Editing a minibinder against a Hyphomicrobiales response regulator

The binder covers a largely hydrophobic surface of a response regulator from Hyphomicrobiales, where a helix lies beside exposed strands, with charged residues around the rim. The target chain may be just one domain of the protein. Every structure and binding effect described here is computed, and none is measured.

Target sequence: MPPVTVLVVEDEPLLRMAAIDMVESAGFTAVEAADATQAVEILQSRMDICIVFTDIDMPRGIDGLRLAALIRDRWPPIHVIIT

Starting binder: MELVRALQREFLRVAREARRTLRRLAREYGGDTALRLSVLTGEFETNKRIHRELRAAAKEAARARGLTGEETRAFQERAVRAVLEELARELAAQ

Predicted complex (target, then binder):
């Protein structure tokens, strides 16, 4: 099967570290971003991101939903999962 | 009443989007990958719940020590990190 690269967007460092471990343990390649700005920069620079996990409850409260909408608009082949 | 309806709409929207995404993934990558992603999603939710519980316990401990707002947050971050790092060391030593 082709490798699946998962971008994890999580602002809490410990949650982000744990999420990366979980992604790798599930057999996927993991890429991390601490916020929506980093996530967008990564998506602009990498062509191999297949799936994005983003937290609905980031510090500003609505950034995860806005990020999901942006990704669906700008990179429609990418699957966005909100947690 | 307005808040409850807003929360219900968010839950329905999120559930619908997640189901749609998983079906697309199963079509593109196969059912095994979709299943792994479903399990991974549940693990993220569990990890967030554990983190919230540790932060709440650390907040109570900070208040018992008389710490204030910013001191409480800093204590929470240090305490949660210390607990999680100690658990990781214990698991690695097995």
């Amino acid at each position: 099967m082709p490798p699946v690269t998962v971008l994890v967007v999580e602002d809490e460092p410990l949650l982000r570290m744990a999420a990366i471990d979980m992604v790798e343990s599930a057999g996927f390649t993991a890429v991390e971003a601490a916020d929506a700005t980093q996530a967008v920069e990564i998506l602009q620079s990498r062509m191999d991101i297949c799936i994005v996990f983003t937290d609905i409850d980031m510090p500003r409260g609505i950034d995860g939903l806005r990020l999901a909408a942006l990704i669906r608009d700008r990179w429609p082949p990418i699957h966005v999962i909100i947690t | 009443m307005e808040l409850v309806r807003a929360l219900q709409r968010e839950f329905l929207r999120v559930a619908r989007e997640a189901r749609r995404t998983l079906r697309r993934l199963a079509r593109e990558y196969g059912g095994d990958t979709a299943l792994r992603l479903s399990v991974l999603t549940g693990e993220f939710e569990t990890n967030k719940r554990i983190h919230r519980e540790l932060r709440a316990a650390a907040k109570e401990a900070a208040r018992a020590r008389g710490l204030t707002g910013e001191e409480t947050r800093a204590f929470q971050e240090r305490a949660v990190r210390a607990v999680l790092e100690e658990l990781a060391r214990e698991l690695a030593a097995q």

The binder has 94 residues in three helices. At the start, its helix 2 crosses the target's Met22, Val23, Phe28 and Phe53, and its Lys48 forms a salt bridge with target Asp55. Helix 1 lies along the target's Ile51, Arg72, His79 and Ile81, while helix 3 touches target Leu14. Each round edits the best design so far, called the template.

1. With the starting design as the baseline, Leu37→Tyr + Leu40→Val lowers predicted affinity. Both binder leucines rest on the target's Phe28 and Phe53, with Leu37 also reaching Ile51 and Leu40 reaching Met22 and Val23. The variant has no reliable pose, so its contacts cannot be read. A bulky, polar-tipped tyrosine may fit this greasy patch poorly, but the two effects cannot be separated. The template stays.

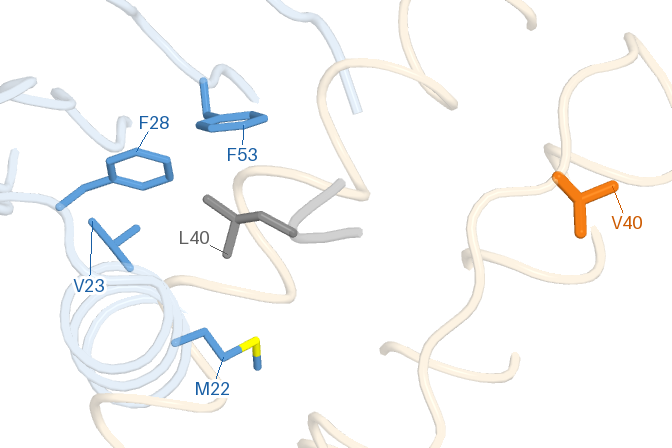
Leu40→Val near target Met22, Val23, Phe28 and Phe53, with the variant laid onto the earlier pose; old side chains are gray, new ones orange and target residues blue. The close-ups each come from a single predicted structure, whose polar contacts are dashed; some don't hold up in repeat predictions, and the text doesn't count them.

2. We try Thr41→Arg + Glu43→Tyr, and modelled binding rises sharply. Binder Thr41 only grazes the target's strands, whereas the longer arginine lies against Phe53 and Ile81. Tyr43 settles on target Met22, which the glutamate hardly reaches, and a ring plausibly suits methionine better than a carboxylate does. The pose also shifts: helix 1 gives up contacts with target Ile51, Arg72 and His79 and moves onto Met22, with binder Arg19 forming a salt bridge to target Asp21. The pair shares the credit and enters the template.

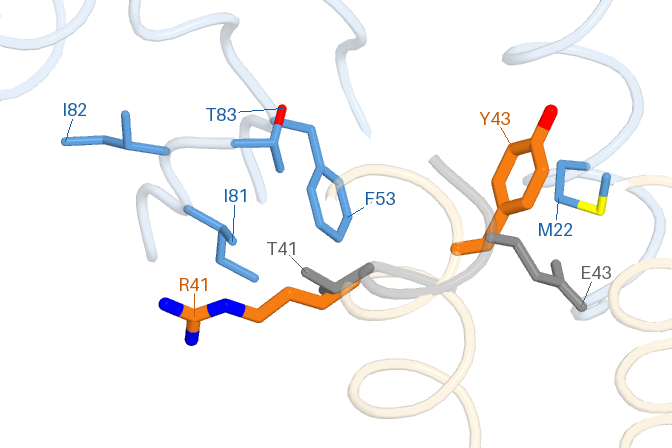
Thr41→Arg + Glu43→Tyr with target Met22, Phe53, Ile81, Ile82 and Thr83.

3. Leu22→Thr + Leu40→Phe leaves an about equally good binder in the prediction. Binder Thr22 keeps target Ala26 but lets go of Met22 and Ser25. Phe40 retains the leucine's partners and adds target Ala26, so that site appears to have room for a ring. Gains and losses may cancel, and the template is unchanged.

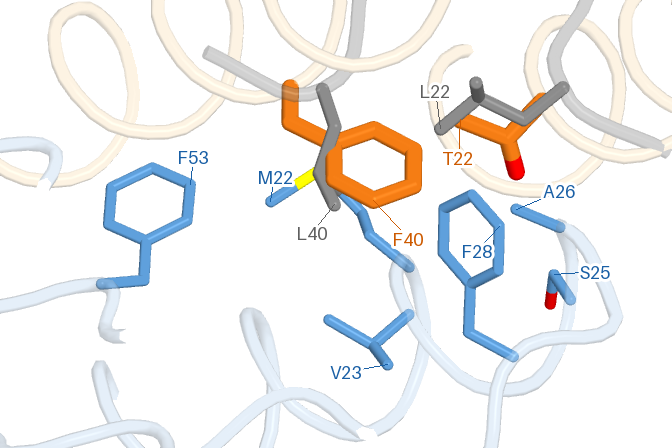
Leu22→Thr + Leu40→Phe with target Met22, Val23, Ser25, Ala26, Phe28 and Phe53.

4. Following Arg41→Val + Glu45→Asn, the binder is expected to hold the target far less tightly. No dependable pose emerges. In the template, binder Arg41 lies on target Phe53 and Ile81, while Glu45 merely brushes Thr83. Losing the arginine's reach is therefore the likelier cause, though this is an inference. Both edits are dropped.

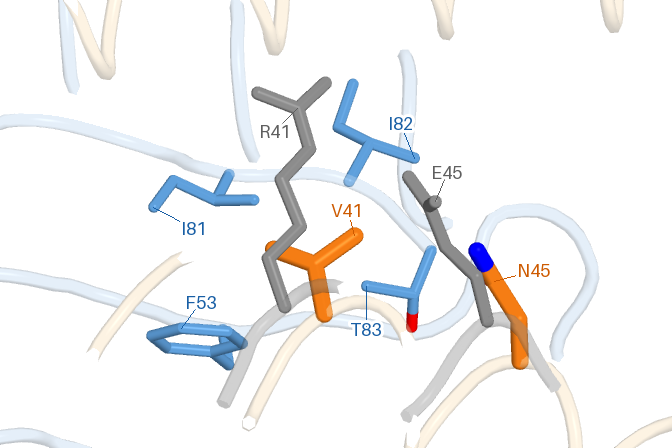
Arg41→Val + Glu45→Asn beside target Phe53, Ile81, Ile82 and Thr83.

5. Against the template, Leu22→Phe + Tyr43→Met keeps predicted affinity near baseline. Binder Met43 still contacts target Met22, suggesting that this position does not require a ring. Phe22 leaves the target's helix for Ile81 as the pose shifts, and binder helix 1 regains Arg72 and His79 while losing the salt bridge to Asp21. One set of contacts seems to substitute for the other. We keep the template.

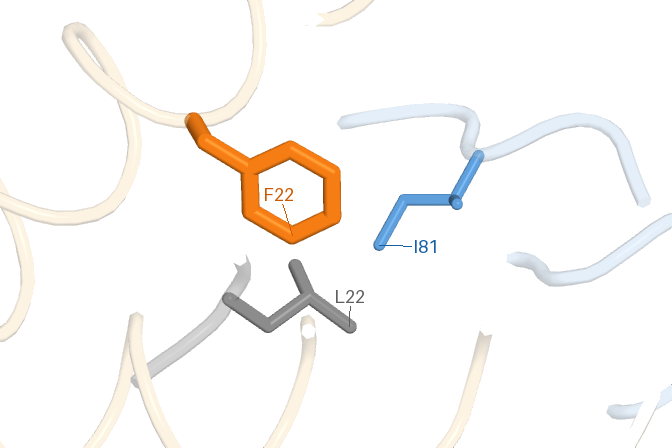
Leu22→Phe by target Ile81, with the old binder laid onto the new pose.

6. We try Ala26→Leu + Leu91→Gln, and modelled binding holds roughly steady. Binder residue 26 moves its contact from the target's Ala26 to Gly27. Gln91 trades the leucine's packing on target Ala18 and Asp21 for a hydrogen bond to Ser25, while binder Arg19 and Arg23 lose their polar links to the target. These look like even exchanges at the rim, and neither edit is kept.

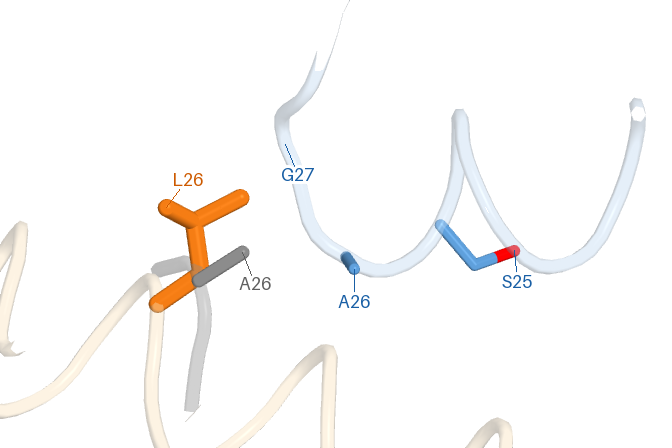
Ala26→Leu near target Ser25, Ala26 and Gly27.

7. Leu37→Val + Arg41→Trp leaves a much weaker predicted binder. The shorter Val37 keeps target Phe28 but no longer reaches Ile51 or Phe53. Trp41 touches target Phe53 and Ile81 just as arginine does, yet the pose shifts, with binder helix 1 leaving Asp21 and Met22 for Ile51, His79 and Ile81. Underfilling at 37, a rigid ring at 41, or both could be responsible. The template stands.

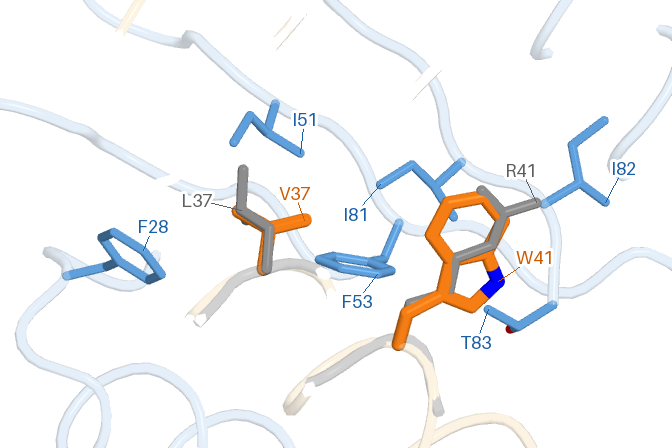
Leu37→Val + Arg41→Trp with target Phe28, Ile51, Phe53, Ile81, Ile82 and Thr83.

8. Following Phe11→Trp + Tyr29→Trp, the binder is predicted to grip the target more tightly. The larger ring at binder position 11 rests against target Leu15, which phenylalanine scarcely touches. Residue 29 has no lasting target contact before or after, so any contribution from it is presumably indirect. Binder helix 3 gains contacts with target Leu14 and Met22, although the Arg19 salt bridge is lost. Added hydrophobic contact may explain the gain, and both edits join the template.

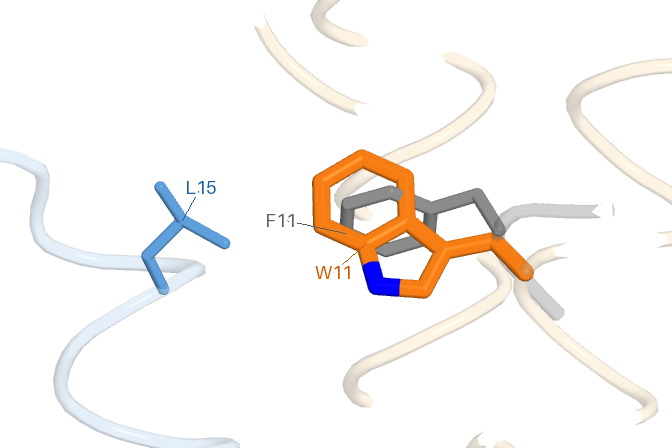
Phe11→Trp beside target Leu15.

9. Relative to this template, Trp11→Phe + Tyr43→Glu lowers predicted affinity steeply. Both edits restore starting residues. Binder Phe11 loses target Leu15, while Glu43 still touches Met22, now placing a charge beside a hydrophobic side chain. The pose shifts, taking binder helix 1 off Met22 and back toward the target's Ile51 and Arg72. Since methionine is tolerated at 43, the charge is a reasonable suspect, but this round cannot isolate it. Neither edit is kept.

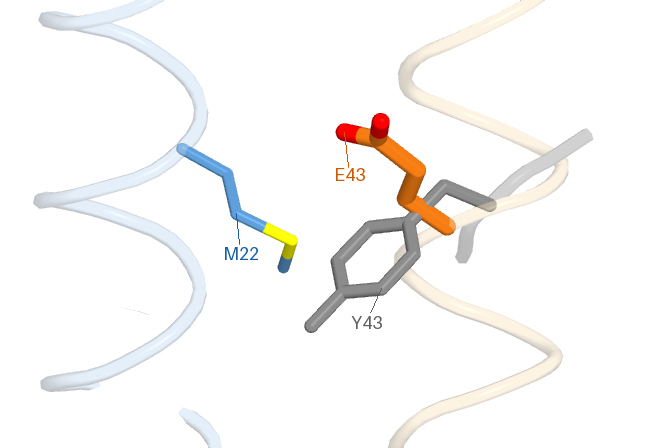
Tyr43→Glu beside target Met22.

10. We try Leu40→Ile + Asn47→Leu, and modelled binding rises. Binder Ile40 keeps the target's Met22, Val23, Phe28 and Phe53 and adds Ala26. Asn47 makes no stable contact in the template, whereas leucine leans on target Met22, plausibly extending the nonpolar cover over it. Binder Trp11 also moves from target Leu15 to Leu14 and Ala18. The pair is carried forward.

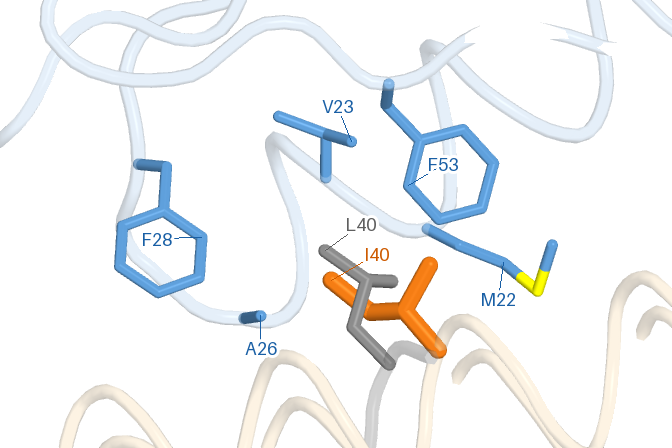
Leu40→Ile among target Met22, Val23, Ala26, Phe28 and Phe53.

11. Arg19→Tyr + Ile40→Val leaves the binder about as strong, by prediction. Binder Tyr19 gives up the salt bridge that Arg19 again makes with target Asp21, and only skims that residue and Ser25. Val40 keeps just target Met22 and Phe53. These losses cost surprisingly little, which the contacts do not explain. Valine's tolerance here points to Tyr37 as the trouble in round 1, albeit on a different template. We keep the current one.

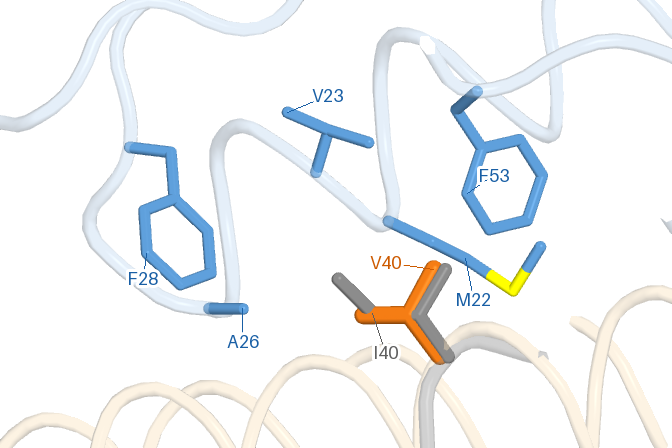
Ile40→Val among target Met22, Val23, Ala26, Phe28 and Phe53.

12. Following Ala6→Arg + Arg36→Lys, the binder should bind about as tightly as the template, according to the model. Binder residue 6 makes no consistent target contact in either form. Lys36 reproduces the arginine's hydrogen bond to the backbone of target Ala26 and its packing on Ala26 and Phe28. Either long, basic side chain seems to serve, and the template stays.

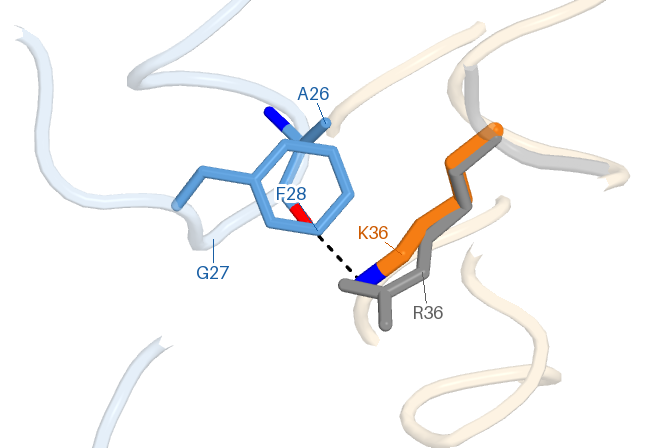
Arg36→Lys by target Ala26, Gly27 and Phe28.

13. With the template as baseline, Leu37→Met + Ile40→Leu leaves predicted affinity essentially level. The flexible binder Met37 keeps target Phe28, Ile51 and Ile81 and also reaches Phe53, while Leu40 loses Ala26 and Phe28. That leucine can return without penalty hints that Leu47 drives the gain in round 10, unless Met37 is compensating here. Neither edit is adopted.

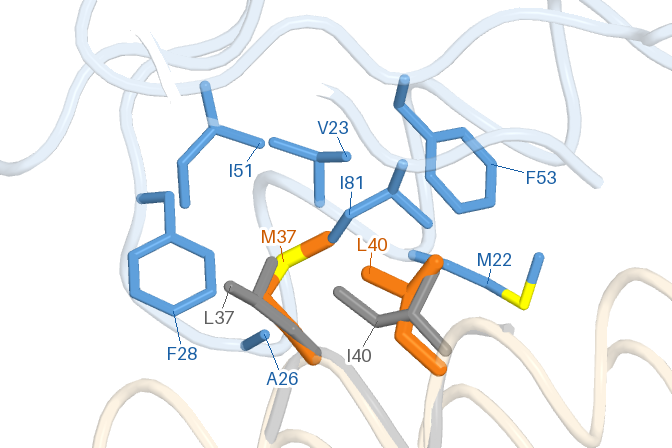
Leu37→Met + Ile40→Leu with target Met22, Val23, Ala26, Phe28, Ile51, Phe53 and Ile81.

14. We try Arg19→His + Leu22→Val, and computed binding changes little. Binder His19 replaces the salt bridge with hydrogen bonds to target Asp21 and Ser25. The smaller Val22 keeps target Ser25 and Ala26 but loses Met22. As in round 11, the salt bridge appears dispensable. The template is retained.

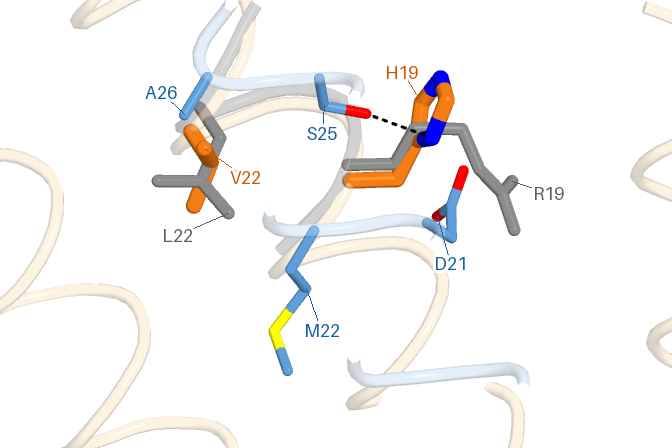
Arg19→His + Leu22→Val with target Asp21, Met22, Ser25 and Ala26.

15. Arg23→His + Leu87→Met gives a binder of much the same predicted strength. Binder His23 all but withdraws from target Ser25. Met87 keeps the leucine's contacts with target Met17 and Ala18 and reaches Asp21, which binder Leu91 releases. The packing seems merely redistributed, and the edits are set aside.

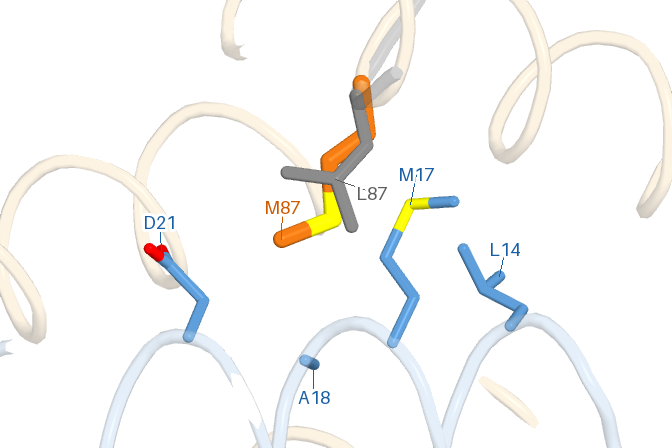
Leu87→Met with target Leu14, Met17, Ala18 and Asp21.

16. Following Thr33→Ile + Glu71→Asn, the binder is expected to bind about as tightly as before. Binder Ile33 sits on target Phe28 as threonine does, so the more hydrophobic side chain finds no new partner. Binder residue 71 has no persistent target contact either way. The template remains.

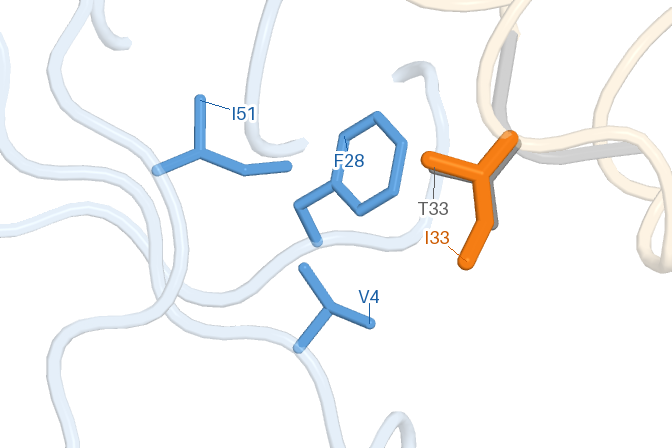
Thr33→Ile near target Val4, Phe28 and Ile51.

17. Compared with the template, Trp11→Phe + Arg23→Lys keeps predicted affinity about level. Binder Phe11 covers target Leu14 and Ala18, as tryptophan does, and adds Leu15, while Lys23 preserves the contact with target Ser25. Either ring seems adequate in this setting, which puts more suspicion on Glu43 in round 9. The edits are not kept.

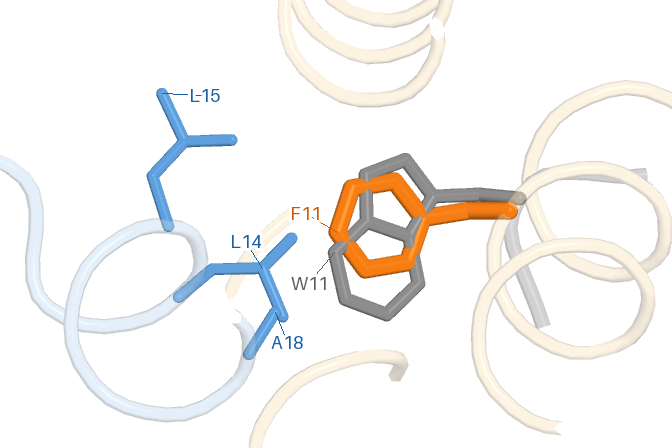
Trp11→Phe with target Leu14, Leu15 and Ala18.

The best design is the one from round 10, carrying Phe11→Trp + Tyr29→Trp + Leu40→Ile + Thr41→Arg + Glu43→Tyr + Asn47→Leu. It is predicted to bind far better than the start, and its interface is modelled with confidence.

Final binder: MELVRALQREWLRVAREARRTLRRLAREWGGDTALRLSVIRGYFETLKRIHRELRAAAKEAARARGLTGEETRAFQERAVRAVLEELARELAAQ

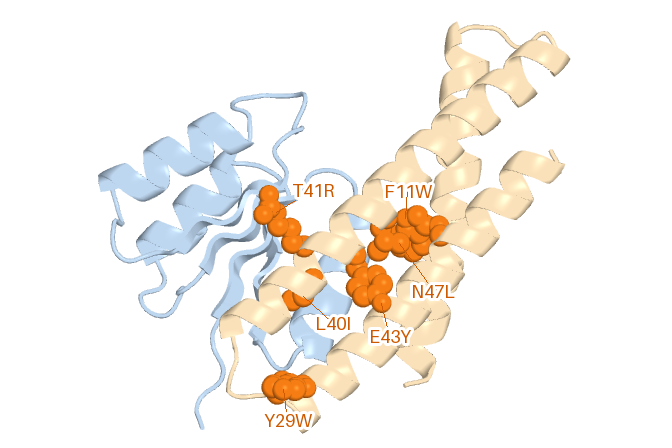
The whole final complex, with the target pale blue, the binder pale orange and the side chains that differ from the start as orange spheres.

The predictions favor a binder whose helix 2 lays nonpolar side chains across the target's Met22, Val23, Phe28 and Phe53. Binder position 37 does well with leucine or methionine, while 40 accepts hydrophobic residues from valine to phenylalanine. Phe44, never edited, spans target Leu15, Ala19, Met22 and Phe53, and Leu47 adds cover on Met22. Position 43 suits tyrosine or methionine, although its own contact with Met22 comes and goes. Arginine is favored at 41, where it finally hydrogen-bonds to the backbone of target Ile82.

Around this core, the favored design has an aromatic residue at binder position 11 and hydrophobic helix 3 residues along the target's Leu14, Met17 and Ala18. It keeps a basic residue at 36 for the backbone of target Ala26, and the untested Lys48 for Asp55. Binder positions 19, 22, 23 and 33 tolerate varied side chains. The predictions argue against tyrosine or valine at 37, valine or tryptophan at 41, and glutamate at 43, though each of these was introduced alongside a second edit.